# Nanobody substitutions against a Prevotella AraC/XylS-type protein

The target was an HTH araC/xylS-type domain-containing protein from unclassified Prevotella.

Target sequence: MMTSTLQIQMDNARTFIHHNYQRMPSLHRLALLVGTNECTLKRCFKQSFGTTVFGYLFNLRMEMAVQLLCNTDEPVSTIGYHLGYEHQSHFCTAFKRKYGVSPSLFRDQQNKAVASA

Starting nanobody sequence: QVKLEESGGGSVQTGGSLRLTCAASGRTLRIFAMGWFRQAPGKEREFVSGIRLMTGYTGYADSVKGRFTISRDNAKNTVDLQMNSLKPEDTAIYYCAAKRLVSGLEGEEGYAYWGQGTQVTVSS

Structure prediction before any mutation:
């Protein structure tokens, strides 16, 4: 059970992630920004949203990757960079872990599905 | 082309409830958020609620928080807006809208597809 102050702080942390997923501060810094400490942030964020801060960030970046792959012509390296990955290989590994295929193959499969319709 | 069709509008007394449904059809693989906007007579259209279709992340205007609940059914390509504790101030035409690229849920920016709207009237 969380107080209304803690609920507001966790909502603010989540909102911060949505606006800053390309370049995230440390957990310590995020906790300070929303008015709490790192220990409380870790515990209460998971209680509120069912995943860790880093898990949430990973899922959001992967959602954004899918959007960009499906709705733009941006190269895979450019997409990875815009999502906060320093190297294309790290982005491709993360994407493959979540979706089972490379970003470029994913895009090709999505484009073929739309064209077949 | 994505087509959005709203249903569930109508008239209700203060304190009542309505459930709006928006059904998406067409190239739905290209949309990543859906939301509800409303426009009362003489006012600008305003954001009510939205949902990211892949993650289920939701947003609400302050004026409806705690009273309205948005939900999705990705198998049916629908989103619902459950509106409880309705007030005369909620009277408006409610529009379903969809985004292809989601930086945020609020504001009309990026909502590329719009339904024709459904009237909600809340009487005293």
């Amino acid at each position: 059970m969380m107080t209304s102050t803690l609920q507001i702080q966790m909502d603010n942390a989540r909102t911060f992630i949505h606006h800053n997923y390309q370049r995230m501060p440390s957990l310590h810094r995020l906790a300070l920004l929303v008015g709490t400490n790192e220990c409380t942030l870790k515990r209460c964020f998971k209680q509120s949203f069912g995943t860790t801060v880093f898990g949430y960030l990973f899922n959001l970046r992967m959602e954004m990757a899918v959007q960009l792959l499906c709705n733009t012509d941006e190269p895979v390296s450019t997409i990875g960079y815009h999502l906060g990955y320093e190297h294309q290989s790290h982005f491709c590994t993360a994407f493959k872990r979540k979706y089972g295929v490379s970003p470029s193959l994913f895009r090709d499969q999505q484009n073929k599905a739309v064209a077949s319709a | 082309q994505v087509k959005l069709e709203e249903s569930g509008g109508g008239s209700v007394q203060t304190g009542g409830s309505l459930r709006l449904t928006c059904a998406a059809s067409g190239r739905t693989l290209r949309i990543f958020a859906m939301g509800w906007f409303r426009q009362a007579p003489g006012k600008e259209r305003e954001f009510v609620s939205g949902i990211r279709l892949m993650t289920g992340y939701t947003g609400y205007a302050d004026s409806v928080k705690g009273r309205f609940t948005i939900s999705r059914d990705n198998a049916k390509n629908t989103v619902d807006l459950q509106m409880n504790s309705l007030k005369p101030e909620d009277t408006a035409i409610y529009y379903c809208a969809a985004k292809r690229l989601v930086s945020g849920l609020e504001g009309e920016e990026g909502y590329a597809y719009w339904g024709q709207g459904t009237q909600v009237t809340v009487s005293s």

None of these binders was made or assayed; all structures and binding effects are predictions.

## CDR3 and CDR2 at target N71 and E63

The first candidate carried R100Y in the binder's CDR3 (numbering runs sequentially along each chain). What it produced was much weaker predicted binding. R100 had rested against target N71 and hydrogen-bonded to it through the backbone, whereas the tyrosine variant could not be placed reliably on the target. Tyrosine offers the same backbone groups, so the trouble presumably lay in the side chain, perhaps in how it held the loop.

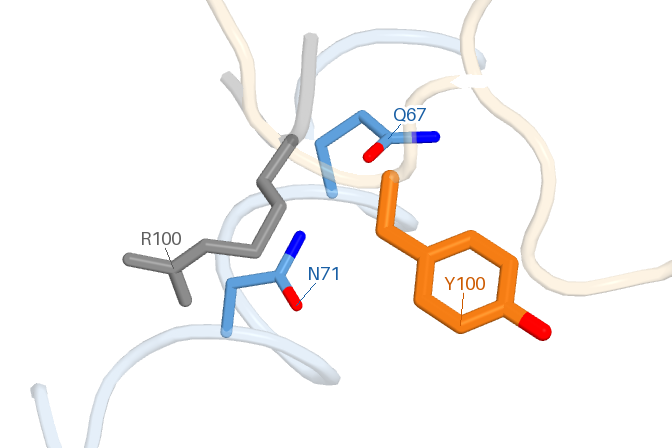
R100Y beside target Q67 and N71, with the old side chain in gray, the new one in orange and target residues in blue. Throughout, dashed lines are the polar contacts of just the one model drawn; a bond that most other predictions lack is treated as absent in the text.

The prediction for R52Y, in CDR2, placed it far below the running best. Binder R52 had lain against target H18 and formed a salt bridge with target E63. With tyrosine, no dependable complex emerged. An aromatic ring can pack against histidine, but it brings no positive charge to pair with glutamate, which probably mattered here.

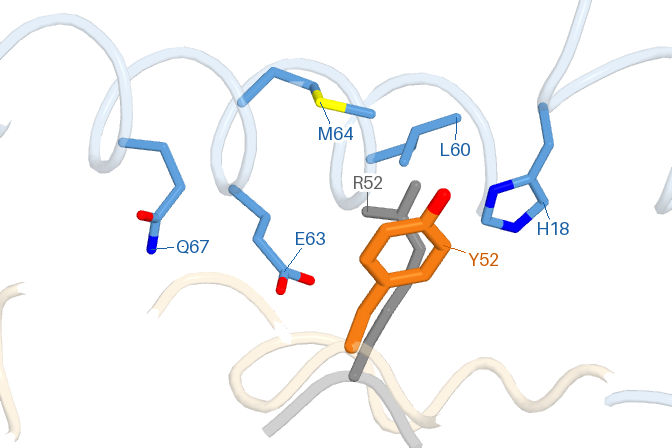
R52Y among target H18, L60, E63, M64 and Q67.

R52G rendered the binder far less potent in predicted binding. Glycine left no side chain to reach target H18 or E63, and the binding arrangement became uncertain. Removing those interactions was the simplest explanation, although glycine may also have made CDR2 too flexible.

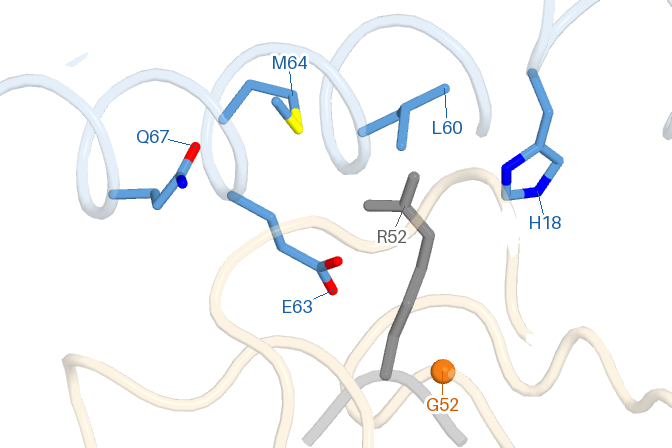
R52G with target H18, E63 and neighboring helix residues.

## CDR1 and CDR3 around target V66 to N71

The binder was next altered by R30T in CDR1, and its modelled grip loosened sharply. R30 had hydrogen-bonded to target N111 and the backbone of C70, made a backbone hydrogen bond to N71, and packed against N71 and V114. The variant had no trustworthy placement. Threonine can form hydrogen bonds too, but it was probably too short to span these separate stretches of the target.

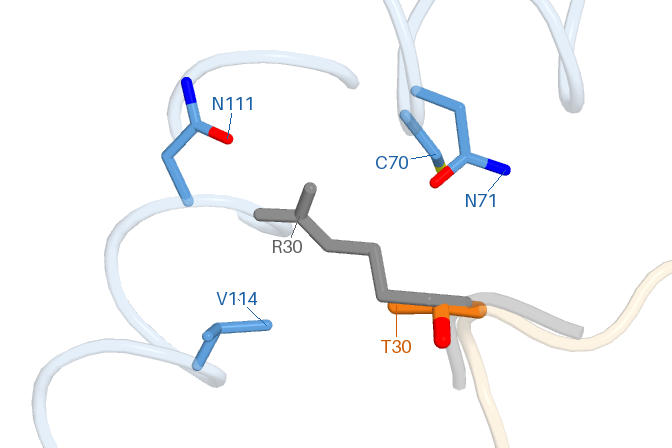
R30T laid onto the earlier design's pose, near target C70, N71, N111 and V114.

The L101I candidate, changed in CDR3, was predicted to bind more tightly than the running best. Leucine had contacted target Q67, N71 and T72. Isoleucine kept Q67 and N71 but exchanged the polar loop residue T72 for L68 on the helix. Branching closer to the backbone apparently redirected the same hydrophobic bulk toward a more suitable partner. L101I was carried forward.

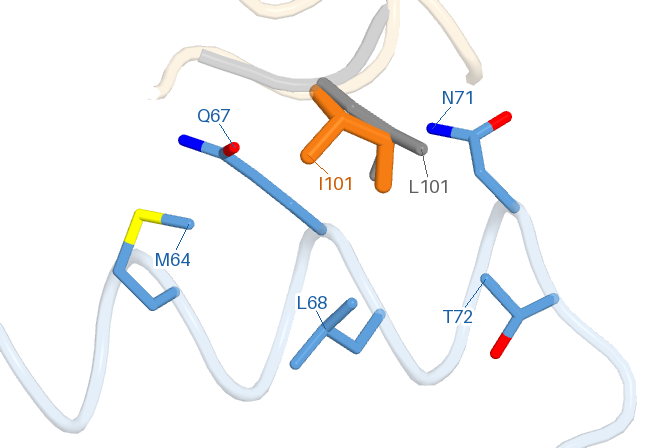
L101I beside target M64, Q67, L68, N71 and T72.

On that new background, R30H was computed to be strongly unfavorable. Arginine had still been hydrogen-bonding to target C70, N71 and N111 and leaning on V114, while histidine yielded no credible docked structure. Its ring is shorter and usually uncharged, so it likely could not present hydrogen-bond donors where arginine had.

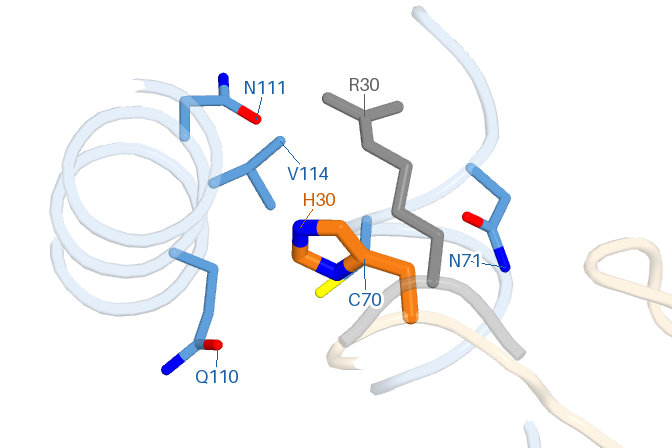
R30H near target C70, N71, Q110, N111 and V114.

What F32Q in CDR1 produced was a large drop in expected affinity. Binder F32 had covered target V66, Q67 and C70, a partly nonpolar patch of helix, and the glutamine variant's position was unresolved. A flexible amide is costly to strip of water and was probably a poor stand-in for the flat, hydrophobic ring.

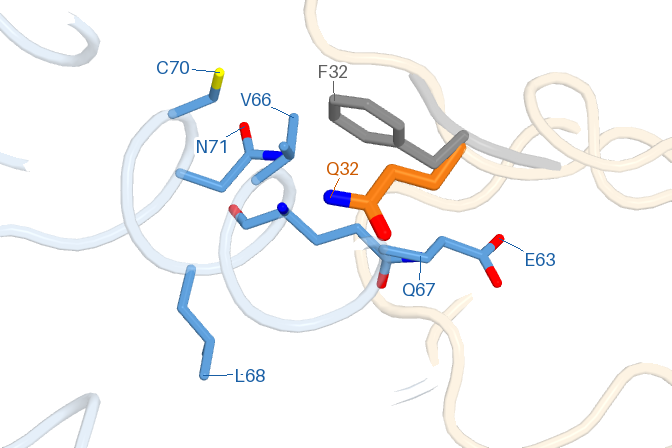
F32Q overlaid on the earlier pose, with target residues including V66, Q67 and C70.

Modelling put R30V far beneath the running best. This time the binder shifted on the target. Arginine's contacts with target C70, N71, N111 and V114 gave way to a valine that only grazed Q67. Valine's side chain cannot hydrogen-bond, and the movement suggested that R30 had helped set the orientation of the whole nanobody.

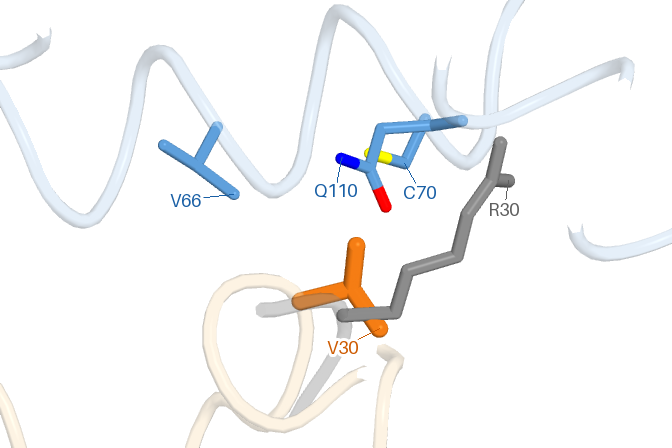
R30V with the old binder laid onto the new pose, near target V66, C70 and Q110.

## The binder arginines facing N71 and H18

R100D made the nanobody a much poorer predicted binder. R100's packing and backbone hydrogen bond at target N71 were replaced by no interface that could be trusted. Aspartate both shortened the side chain and reversed its charge, and either change might have unsettled CDR3.

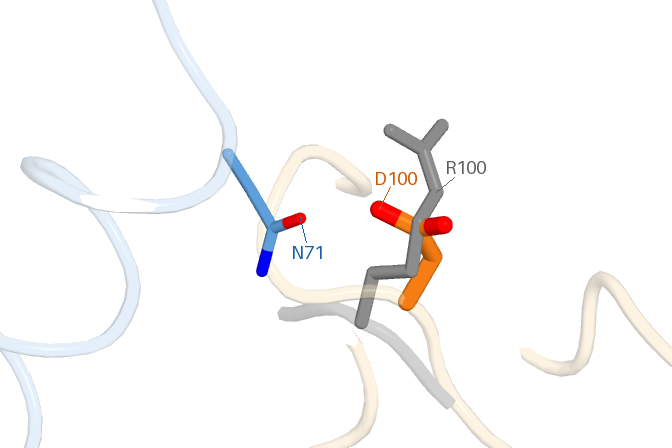
R100D superimposed on the earlier pose beside target N71.

With the substitution R52I, the binder's computed hold slackened greatly. Arginine had packed against target H18 and E63 while pairing with the latter's charge; the isoleucine candidate found no convincing fit. A short, branched hydrocarbon seemed unable to serve a site that offered an acidic partner.

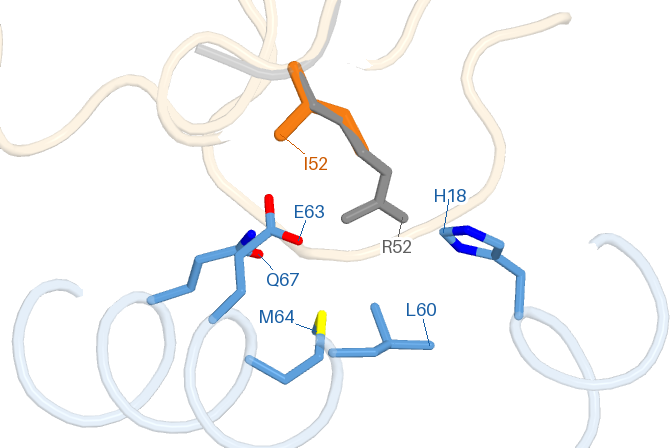
R52I laid onto the earlier pose, with target H18, E63 and their neighbors.

The R100F variant was expected to bind far less tightly than the running best. Its placement was too uncertain to tell whether any of arginine's contact with target N71 survived. Because phenylalanine fared like tyrosine, the hydroxyl was unlikely to have been the earlier problem. Both rings and aspartate lacked arginine's flexible length and positive charge, though the contacts did not reveal which mattered.

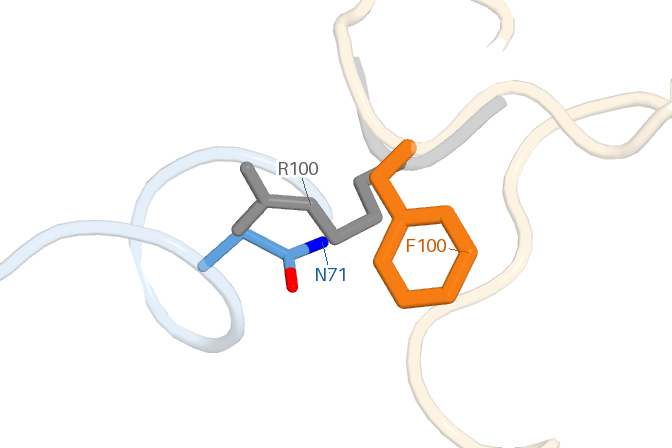
R100F overlaid on the earlier pose next to target N71.

## CDR1 at V114 and CDR2 at E63

For L29Y in CDR1, the predicted effect was heavily unfavorable. In the running best, binder L29 had nestled against A113 and V114 near the target's C-terminal end. Tyrosine left the complex poorly defined. Those small nonpolar residues suited leucine, and a larger, rigid ring may have crowded them or distorted CDR1.

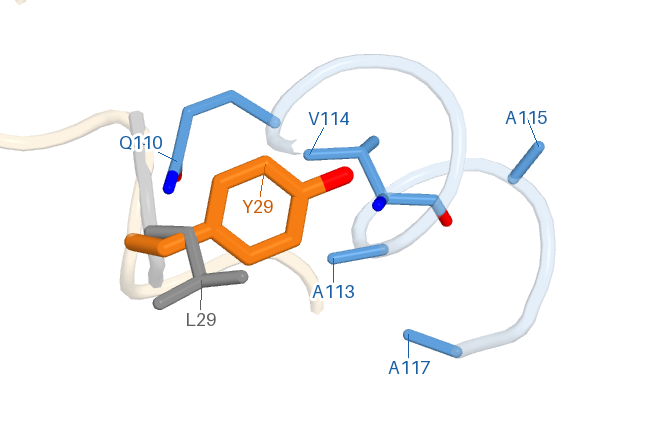
L29Y laid onto the earlier pose, near target Q110, A113, V114, A115 and A117.

What T55S in CDR2 produced was tighter predicted binding. Threonine had only brushed target E63 in the running best, and serine did the same, so the contacts did not explain the gain. Dropping a methyl group while keeping the hydroxyl may have eased the loop's conformation. T55S was carried forward alongside L101I.

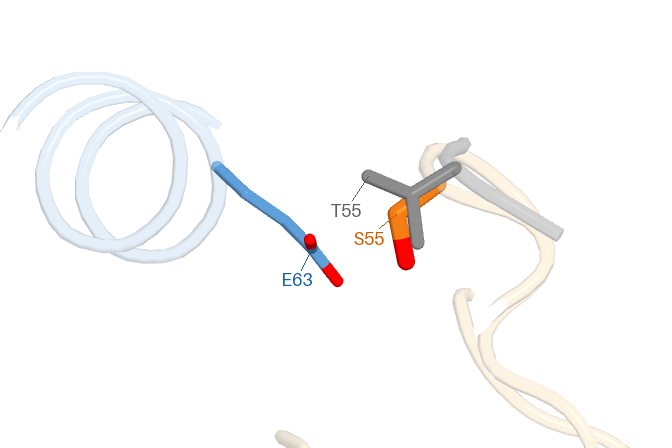
T55S beside target E63.

The calculation ranked R52K well below the updated running best, by a large margin. Lysine still packed against target H18 and added a hydrogen bond to it, while binder S55 gained a backbone hydrogen bond to target E63. However, the salt bridge from position 52 to E63 was gone. Positive charge alone therefore seemed insufficient: arginine's longer reach and broad guanidinium group probably let it engage H18 and E63 together.

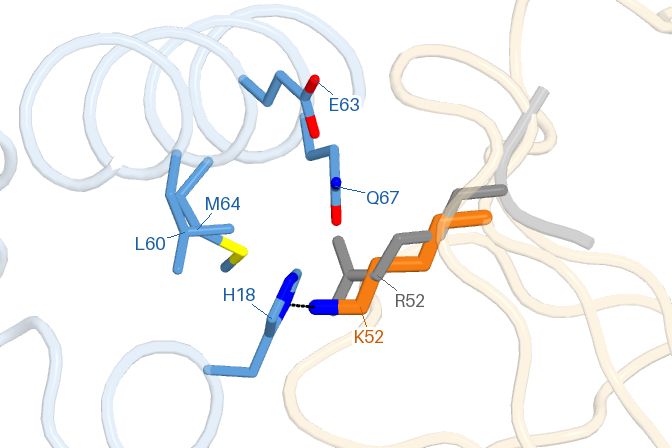
R52K among target H18, L60, E63, M64 and Q67.

L29P left the binder with much lower predicted affinity. Where leucine had met target A113 and V114, proline gave no reliable arrangement to inspect. Proline has less reach, restricts the backbone and removes its amide hydrogen. Taken with L29Y, this suggested that the site depended on leucine's particular shape or on the loop conformation it allowed.

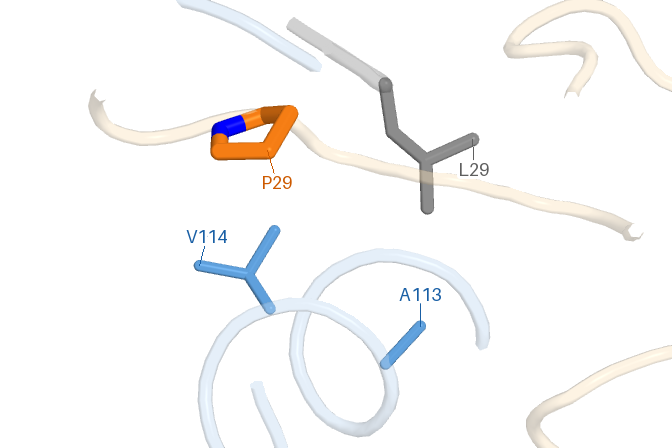
L29P next to target A113 and V114.

The substitution R27H was made in CDR1, and the modelled grip weakened severely. Binder R27 had lain against target V114, but the histidine variant could not be positioned with any certainty. Arginine's long aliphatic stem can pack against valine in a way a compact ring may not. Still, that modest contact did not readily account for so large a loss.

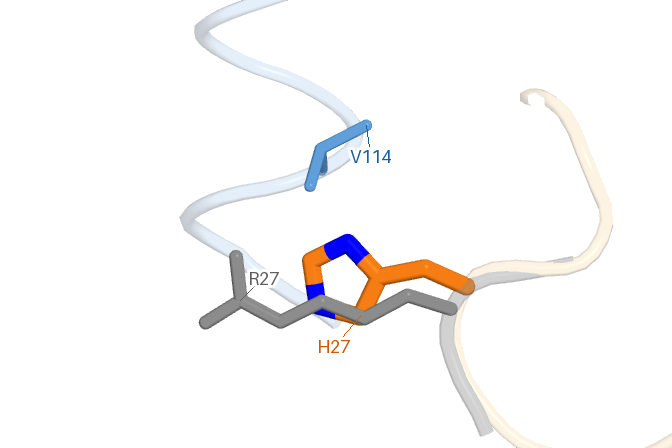
R27H superimposed on the earlier pose beside target V114.

The R30M candidate was predicted to bind much more weakly than the running best. Arginine's hydrogen bonds to target C70, N71 and N111 and its packing on V114 gave way to an ill-defined complex. Methionine is long and flexible but has no charge or side-chain donor. Alongside threonine, histidine and valine, it implied that position 30 needed both reach and arginine's polar tip.

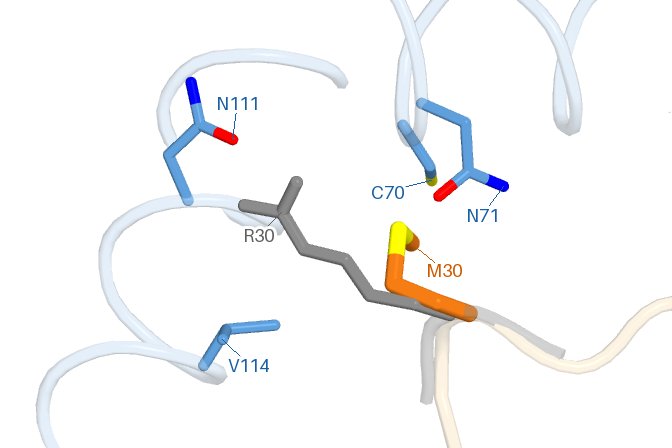
R30M laid onto the earlier pose, near target C70, N71, N111 and V114.

## CDR3 around position 103

S103Y in CDR3 was computed to be favorable. Serine had made no consistent contact with the target, whereas tyrosine packed against target M64. Methionine pairs well with aromatic rings, and this added surface apparently outweighed the loss of a hydrogen bond from binder R100 to target N71, although the backbone bond between those residues remained. S103Y was kept.

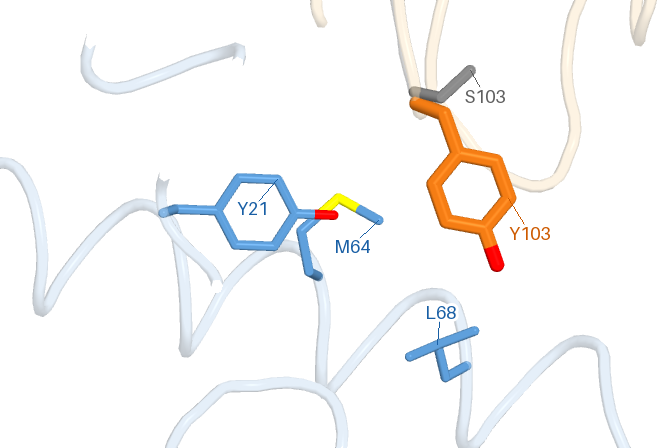
S103Y beside target Y21, M64 and L68.

## The whole interface

The best design overall combined T55S, L101I and S103Y, and its predicted binding was far better than that of the starting nanobody.

Final sequence: QVKLEESGGGSVQTGGSLRLTCAASGRTLRIFAMGWFRQAPGKEREFVSGIRLMSGYTGYADSVKGRFTISRDNAKNTVDLQMNSLKPEDTAIYYCAAKRIVYGLEGEEGYAYWGQGTQVTVSS

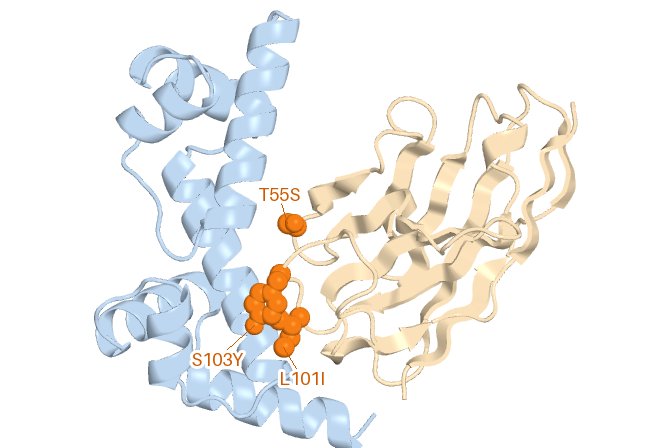
The final complex, with the target in pale blue, the binder in pale orange and the side chains of S55, I101 and Y103 as orange spheres.

The predictions favored a binder that gathered all three CDRs around the target helix running through E63 to N71. In CDR1, that meant arginine at 30 for reach and hydrogen bonding around target N71, and phenylalanine at 32 over V66, Q67 and C70. Binder L29 and R27 supplied packing around target V114. In CDR2, it meant arginine at 52 to link target H18 and E63. Binder M54 lay on target E63 and V66, and binder Y57 on target R14 and H18, but neither was varied.

In CDR3, the models favored keeping R100 at target N71, with a branched hydrophobic isoleucine at 101 against target L68 and an aromatic tyrosine at 103 against target M64. Binder V102, also never varied, made a backbone hydrogen bond to target Q67.

The changes to avoid, on these predictions, were replacing the arginines at 27, 30, 52 or 100 (even with lysine at 52), trading the ring at 32 for a polar amide, and putting tyrosine or proline at 29. Predicted gains came from keeping those anchors while reshaping a hydrophobic contact, trimming the marginal residue 55 to serine, and giving an unengaged position enough side chain to reach nonpolar target surface.